Mutating a nanobody against a TfoX domain protein

The target was a bacterial TfoX N-terminal domain-containing protein. Its site comprised a helix near the N terminus, the loop and strands that follow, and part of a later helix.

Target sequence: MADDSFKNYVLDQLSTLPELRAKAMFGGVGLYQGARFFGILFAGRLYFKVSDNSRAAYVAHGMTPFTYTRGERTMTMSYYEVPVAVLDNREELIVWATQAIQAASTSAAKTPAKRPSRSASRRSRKG

Starting nanobody: QVQLVESGGGLVQAGGSLRLSCAASGFTLPIRAAHWYRQAPGKEREWVAAINIRSGYTHYADSVKGRFTISRDNAKNTVYLQMNSLKPEDTAVYYCNVFTYTSSGEVNDYWGQGTQVTVSA

Residues are numbered sequentially along each chain, without an antibody scheme. At the start, the nanobody's A33, H35, A50, N52, Y57 and H59 gathered around target D12, S15 and T16, where the first helix ends. Framework residues Y37 and W47 met the target's loop, while CDR3, the nanobody's third binding loop, lay across the helix and strand.

All structures and outcomes were computed, with each effect judged by a structure predictor's interface score and nothing measured in a lab. Each step mutated the best design so far, and only improvements were carried forward.

Step 1. F99E and Y101F, both in CDR3, were superior by the score and were kept. F99 had rested on target S15 and L20, and Y101 on N8 and L11, whereas E99 only grazed S15 and F101 only grazed D12. Nanobody R32 picked up contact with S15, but the contacts do not readily explain the gain.

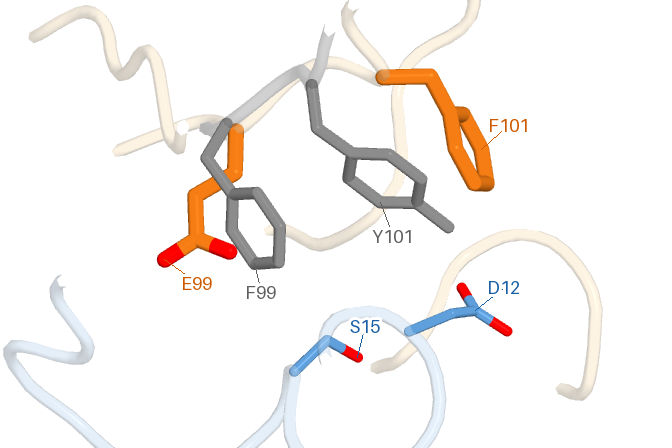
F99E and Y101F near target D12 and S15, with old side chains overlaid in gray, new ones in orange and target residues in blue. Dashes in these pictures mark polar contacts in a single prediction; the discussion ignores those that don't recur across predictions.

Step 2. Y57N in CDR2 and S104W in CDR3 were predicted to bind far more weakly. Y57 had covered target T16, R90, E91 and I94, and the backbone of S104 had hydrogen-bonded to target K7. The variant could not be placed reliably, so either the lost ring or the added bulk may have been responsible.

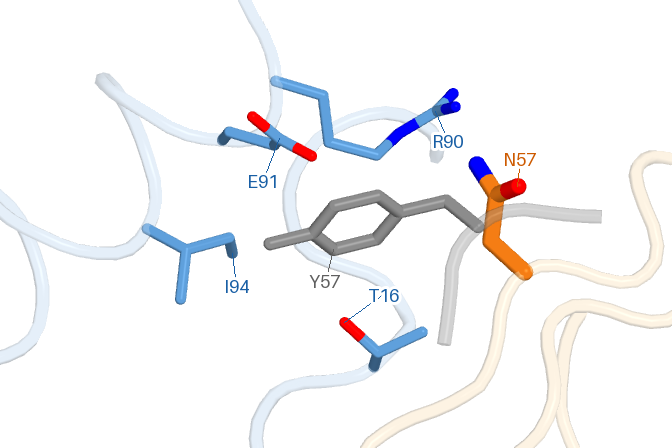
Y57N beside target T16, R90, E91 and I94.

Step 3. With A33E in CDR1 and S103A in CDR3, the design was far inferior by the score. A33 had sat against target S15, while S103 had no stable contact. No dependable pose emerged, but a charged glutamate plausibly fitted poorly where a methyl group had been.

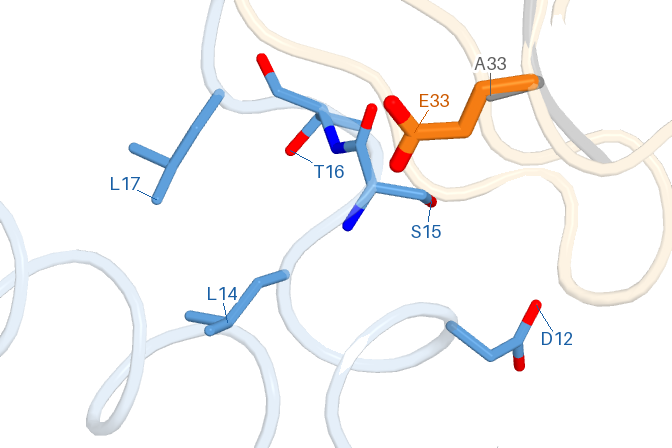
A33E laid onto the earlier pose, near target D12, S15 and T16.

Step 4. Y57W and E99D made predicted binding much weaker. The larger tryptophan held target T16 and R90 but lost E91 and I94, and D99 made no lasting contact. The nanobody shifted, and despite gaining hydrogen bonds elsewhere, it lost those from H59 to target T16 and from S104 to target K7.

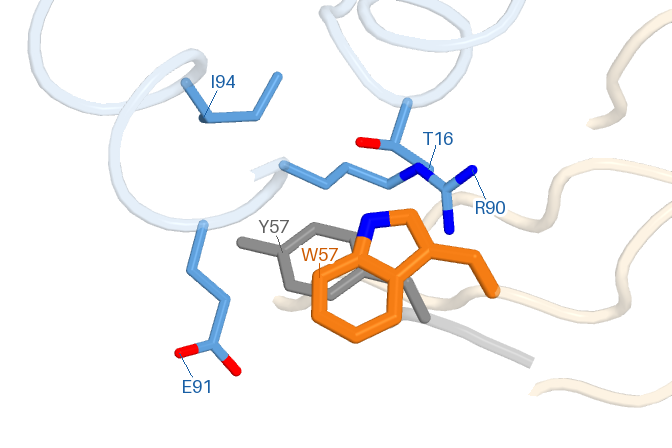
Y57W with target T16, R90, E91 and I94.

Step 5. R32N in CDR1 and G105S in CDR3 scored far below the best design so far. The long arginine had lain along target L11, D12 and S15, while asparagine merely brushed S15. S105 gained contact with target K7 and a hydrogen bond to N8, which suggests, without proving, that shortening residue 32 was the costly part.

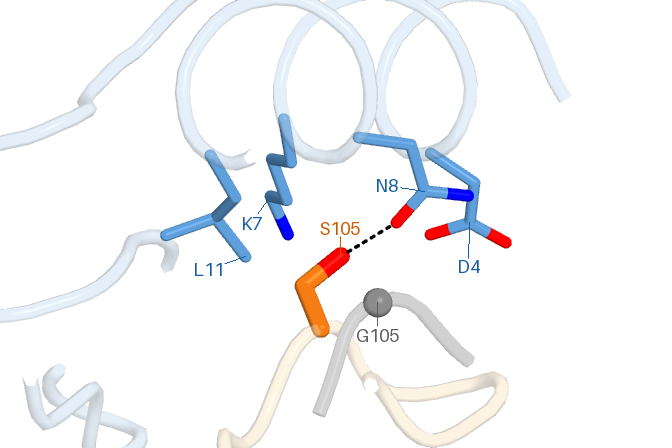
G105S near target D4, K7, N8 and L11.

Step 6. N52P in CDR2, paired with G105I, was far inferior by the score. N52 had hydrogen-bonded to target D12 and S15, which proline's side chain cannot do. Isoleucine also added bulk where glycine had skimmed target K7, N8 and L11. Without a trustworthy pose, both explanations remained tentative.

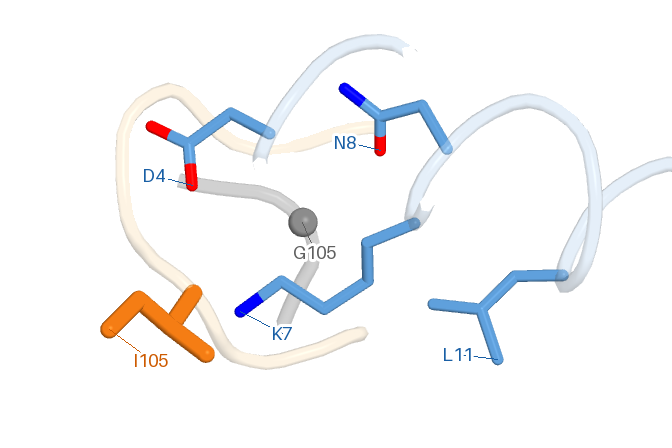
G105I laid onto the earlier pose, near target D4, K7, N8 and L11.

Step 7. I51V and H59M, both in CDR2, were predicted to bind more tightly and were carried forward. Residue 51 only grazed target T16 either way. Methionine gave up histidine's hydrogen bond to the T16 backbone but stayed against T16 and I94, a partly hydrophobic patch that may suit a flexible, nonpolar side chain.

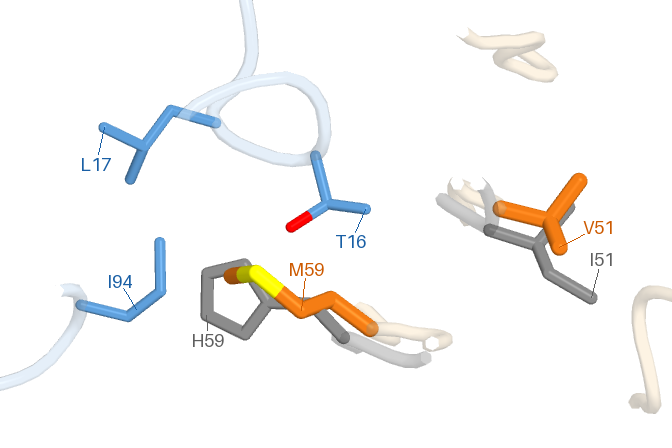
H59M and I51V beside target T16, L17 and I94.

Step 8. Y57F, together with V107I in CDR3, was inferior by the score. F57 kept target T16 and R90 and added E91 and I94, while residue 107 moved from target R21 to L11 and L20. The cost may have lain elsewhere: nanobody D109 lost its salt bridge to R21, and R32 came off L11.

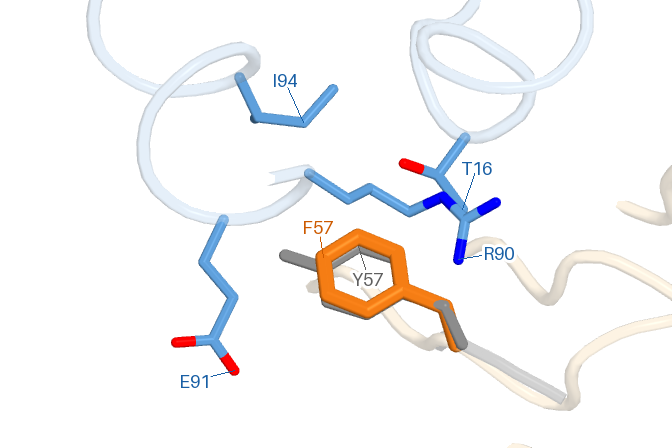
Y57F with target T16, R90, E91 and I94.

Step 9. V51I and G105Y gave tighter predicted binding and a new best design so far. The restored I51 still only brushed target T16. Where G105 had made glancing contacts, tyrosine settled onto the target's strand residues A24 and V29 as the pose shifted. Covering these nonpolar side chains probably helped, though the mutation was not tested alone.

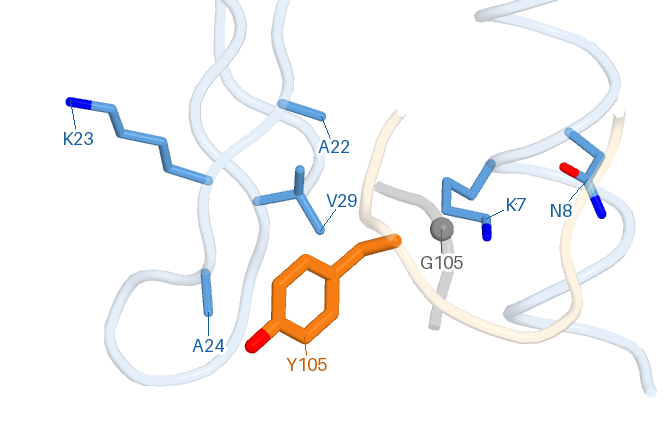
G105Y near target K7, N8, A24 and V29.

Step 10. M59H and V107I were predicted to bind more weakly. Histidine touched target T16 and I94 without recovering its earlier hydrogen bond, and residue 107 traded target R21 for L20. The pose moved, forming some new contacts but breaking the hydrogen bond from nanobody H35 to the target's S15 backbone, a possible source of the decline.

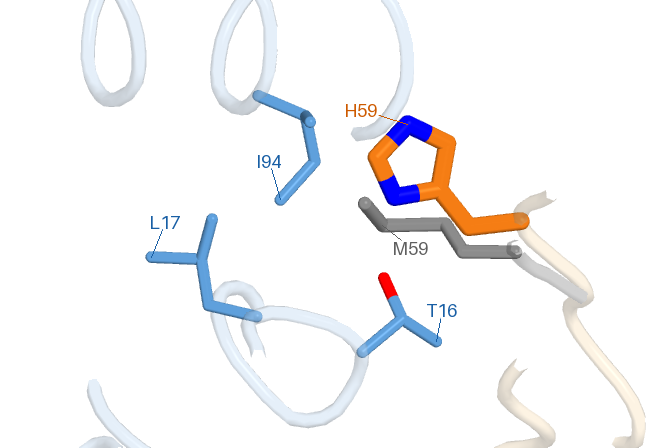
M59H beside target T16, L17 and I94.

Step 11. The variant carrying H35L in CDR1 and F101N was far inferior by the score. Leucine could not reproduce H35's hydrogen bond to the backbone of target S15, and asparagine removed a ring that had rested on target N8 and D12. The modelled complex was too uncertain to show which mattered.

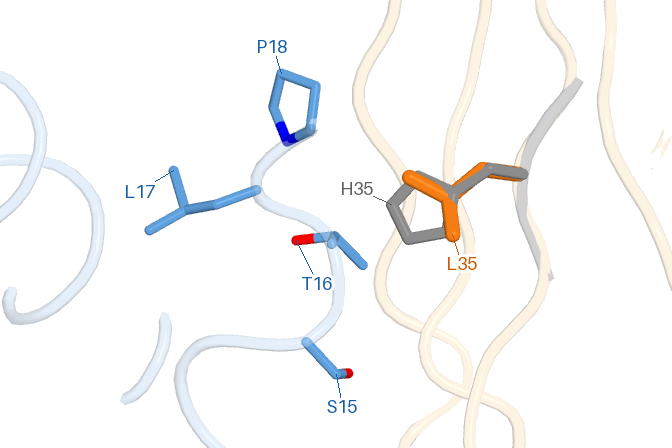
H35L laid onto the earlier pose, near target S15, T16, L17 and P18.

Step 12. I51T and S104E weakened predicted binding. Residue 51 remained at the fringe of target T16, but the pose shifted and residue 104 lost its backbone hydrogen bond to target K7. Although glutamate can pair with lysine, E104 found no steady partner.

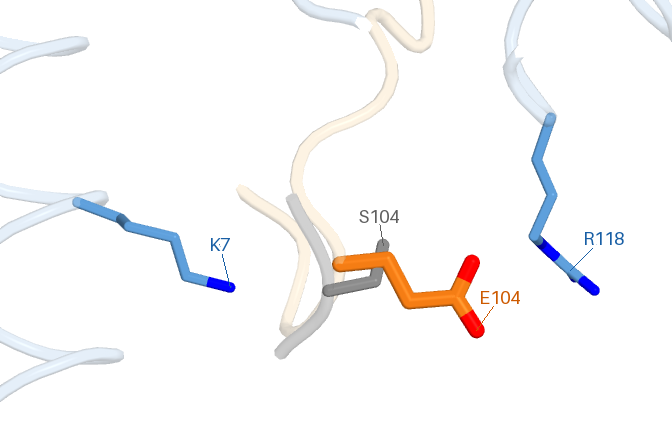
S104E with target K7 and R118.

Step 13. After I51G and N52S, predicted binding was far weaker. The shorter serine kept none of N52's hydrogen bonds to target D12 and S15, and glycine may have loosened CDR2. As the nanobody shifted, CDR3 also lost contacts with target K7, D12 and V29.

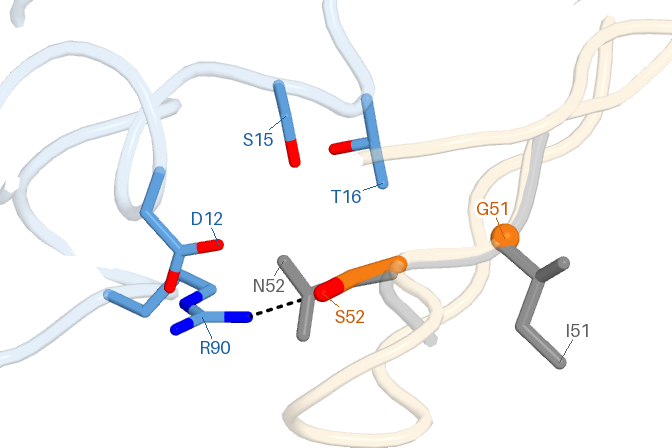
N52S and I51G near target D12, S15, T16 and R90.

Step 14. A33L and M59Y proved far inferior by the score. Both enlarged side chains that already lay against the target, A33 at S15 and M59 at T16 and I94. Crowding is a reasonable guess, though there was no reliable pose to confirm it.

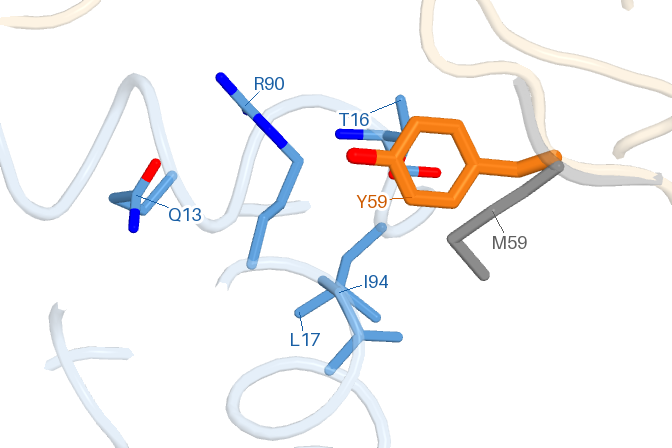
M59Y laid onto the earlier pose, near target T16, R90 and I94.

Step 15. E99L and V107I were superior by the score, and both were retained. Residue 99 still only grazed target S15. In a shifted pose, I107 lay along target L20, R21 and A22 and formed a backbone-to-backbone hydrogen bond with A22, as paired strands do. Nanobody F101 gained target L11 and Y105 gained D4, while R32 eased off the helix. V107I had appeared in two inferior variants, so its value apparently depended on the residues accompanying it.

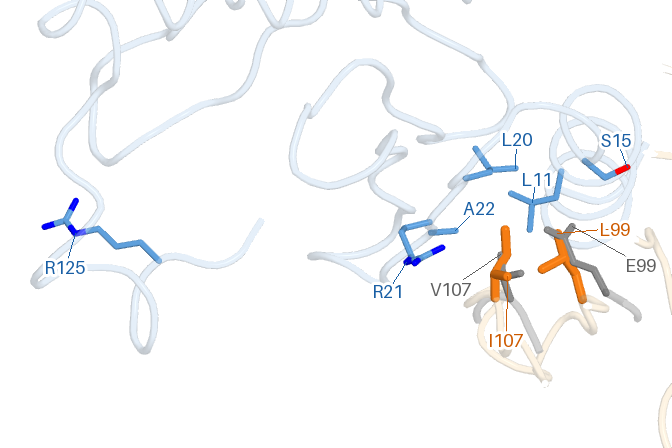
V107I and E99L with target S15, L20, R21 and A22.

Step 16. R32K and A33G left the score essentially unchanged and were not adopted. Lysine skimmed target N8, D12 and S15 just as arginine had, and glycine lightened the contact with S15. Nanobody R54 also came near the like-charged target R90, with no evident net cost.

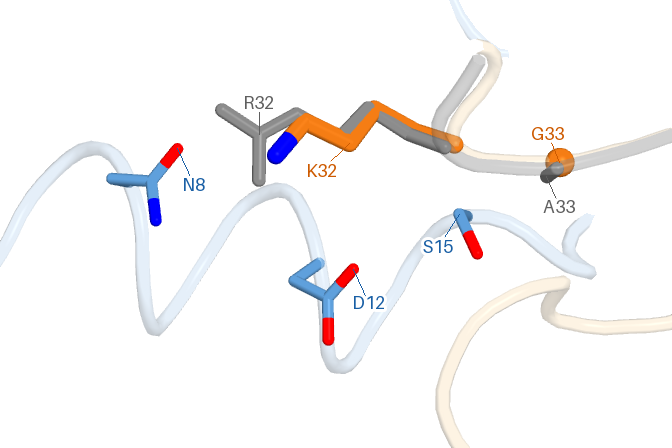
R32K and A33G near target N8, D12 and S15.

Step 17. Y57H and L99N were predicted to bind much more weakly. Histidine kept target T16 and R90 and hydrogen-bonded to T16, but lost E91, while N99 had no persistent contact. Nanobody E106 also lost its hold on target A22, K23 and A24, so a looser grip on the strand may have contributed.

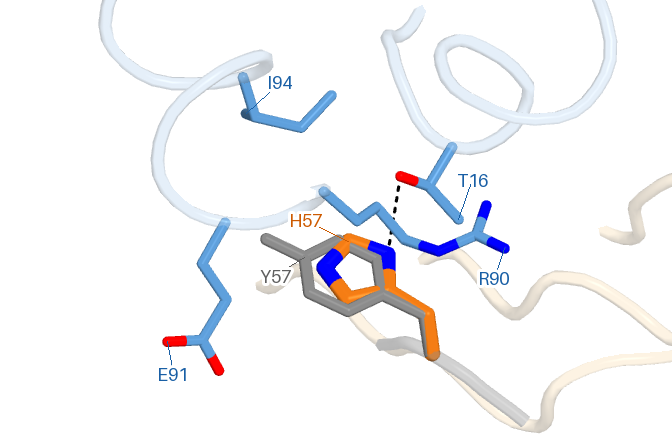
Y57H, with the old side chain laid onto the new pose, beside target T16, R90, E91 and I94.

The overall best design came from step 15. It carried H59M, F99L, Y101F, G105Y and V107I, was far superior to the start by the score, and had a confidently predicted interface.

Final nanobody: QVQLVESGGGLVQAGGSLRLSCAASGFTLPIRAAHWYRQAPGKEREWVAAINIRSGYTMYADSVKGRFTISRDNAKNTVYLQMNSLKPEDTAVYYCNVLTFTSSYEINDYWGQGTQVTVSA

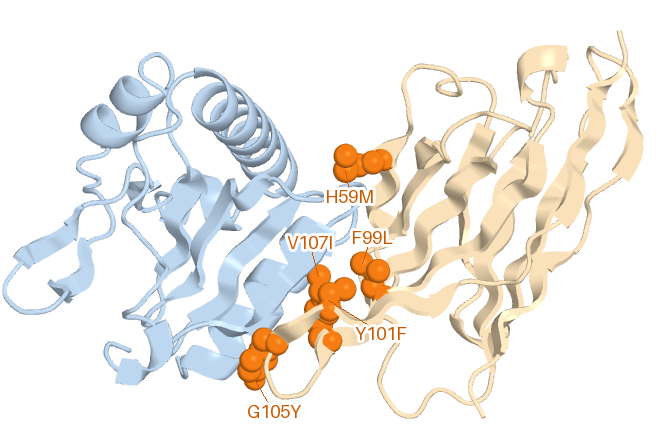
The final complex, with the target pale blue, the nanobody pale orange and side chains that differ from the start as orange spheres.

Because mutations came in pairs, what this target wants at any single position is an inference. Around target D12, S15 and T16, the predictions favored hydrogen bonds from nanobody H35 and N52 and a very small residue at 33. Between target T16 and the later helix, they favored tyrosine at 57 and flexible, nonpolar methionine at 59. Framework Y37 and W47 held target E19 and P18 but were never varied.

In CDR3, the favored design set aromatic F101 and Y105 against the target's first helix. E106 and hydrophobic I107 ran along the strand and hydrogen-bonded to its backbone, with leucine at 99 on the margin of the interface.

The predictions disfavored variants that put bulk or charge at 33, removed the hydrogen-bonding side chains at 35 or 52, replaced Y57 even with another ring, or placed short, polar aspartate or asparagine at 99.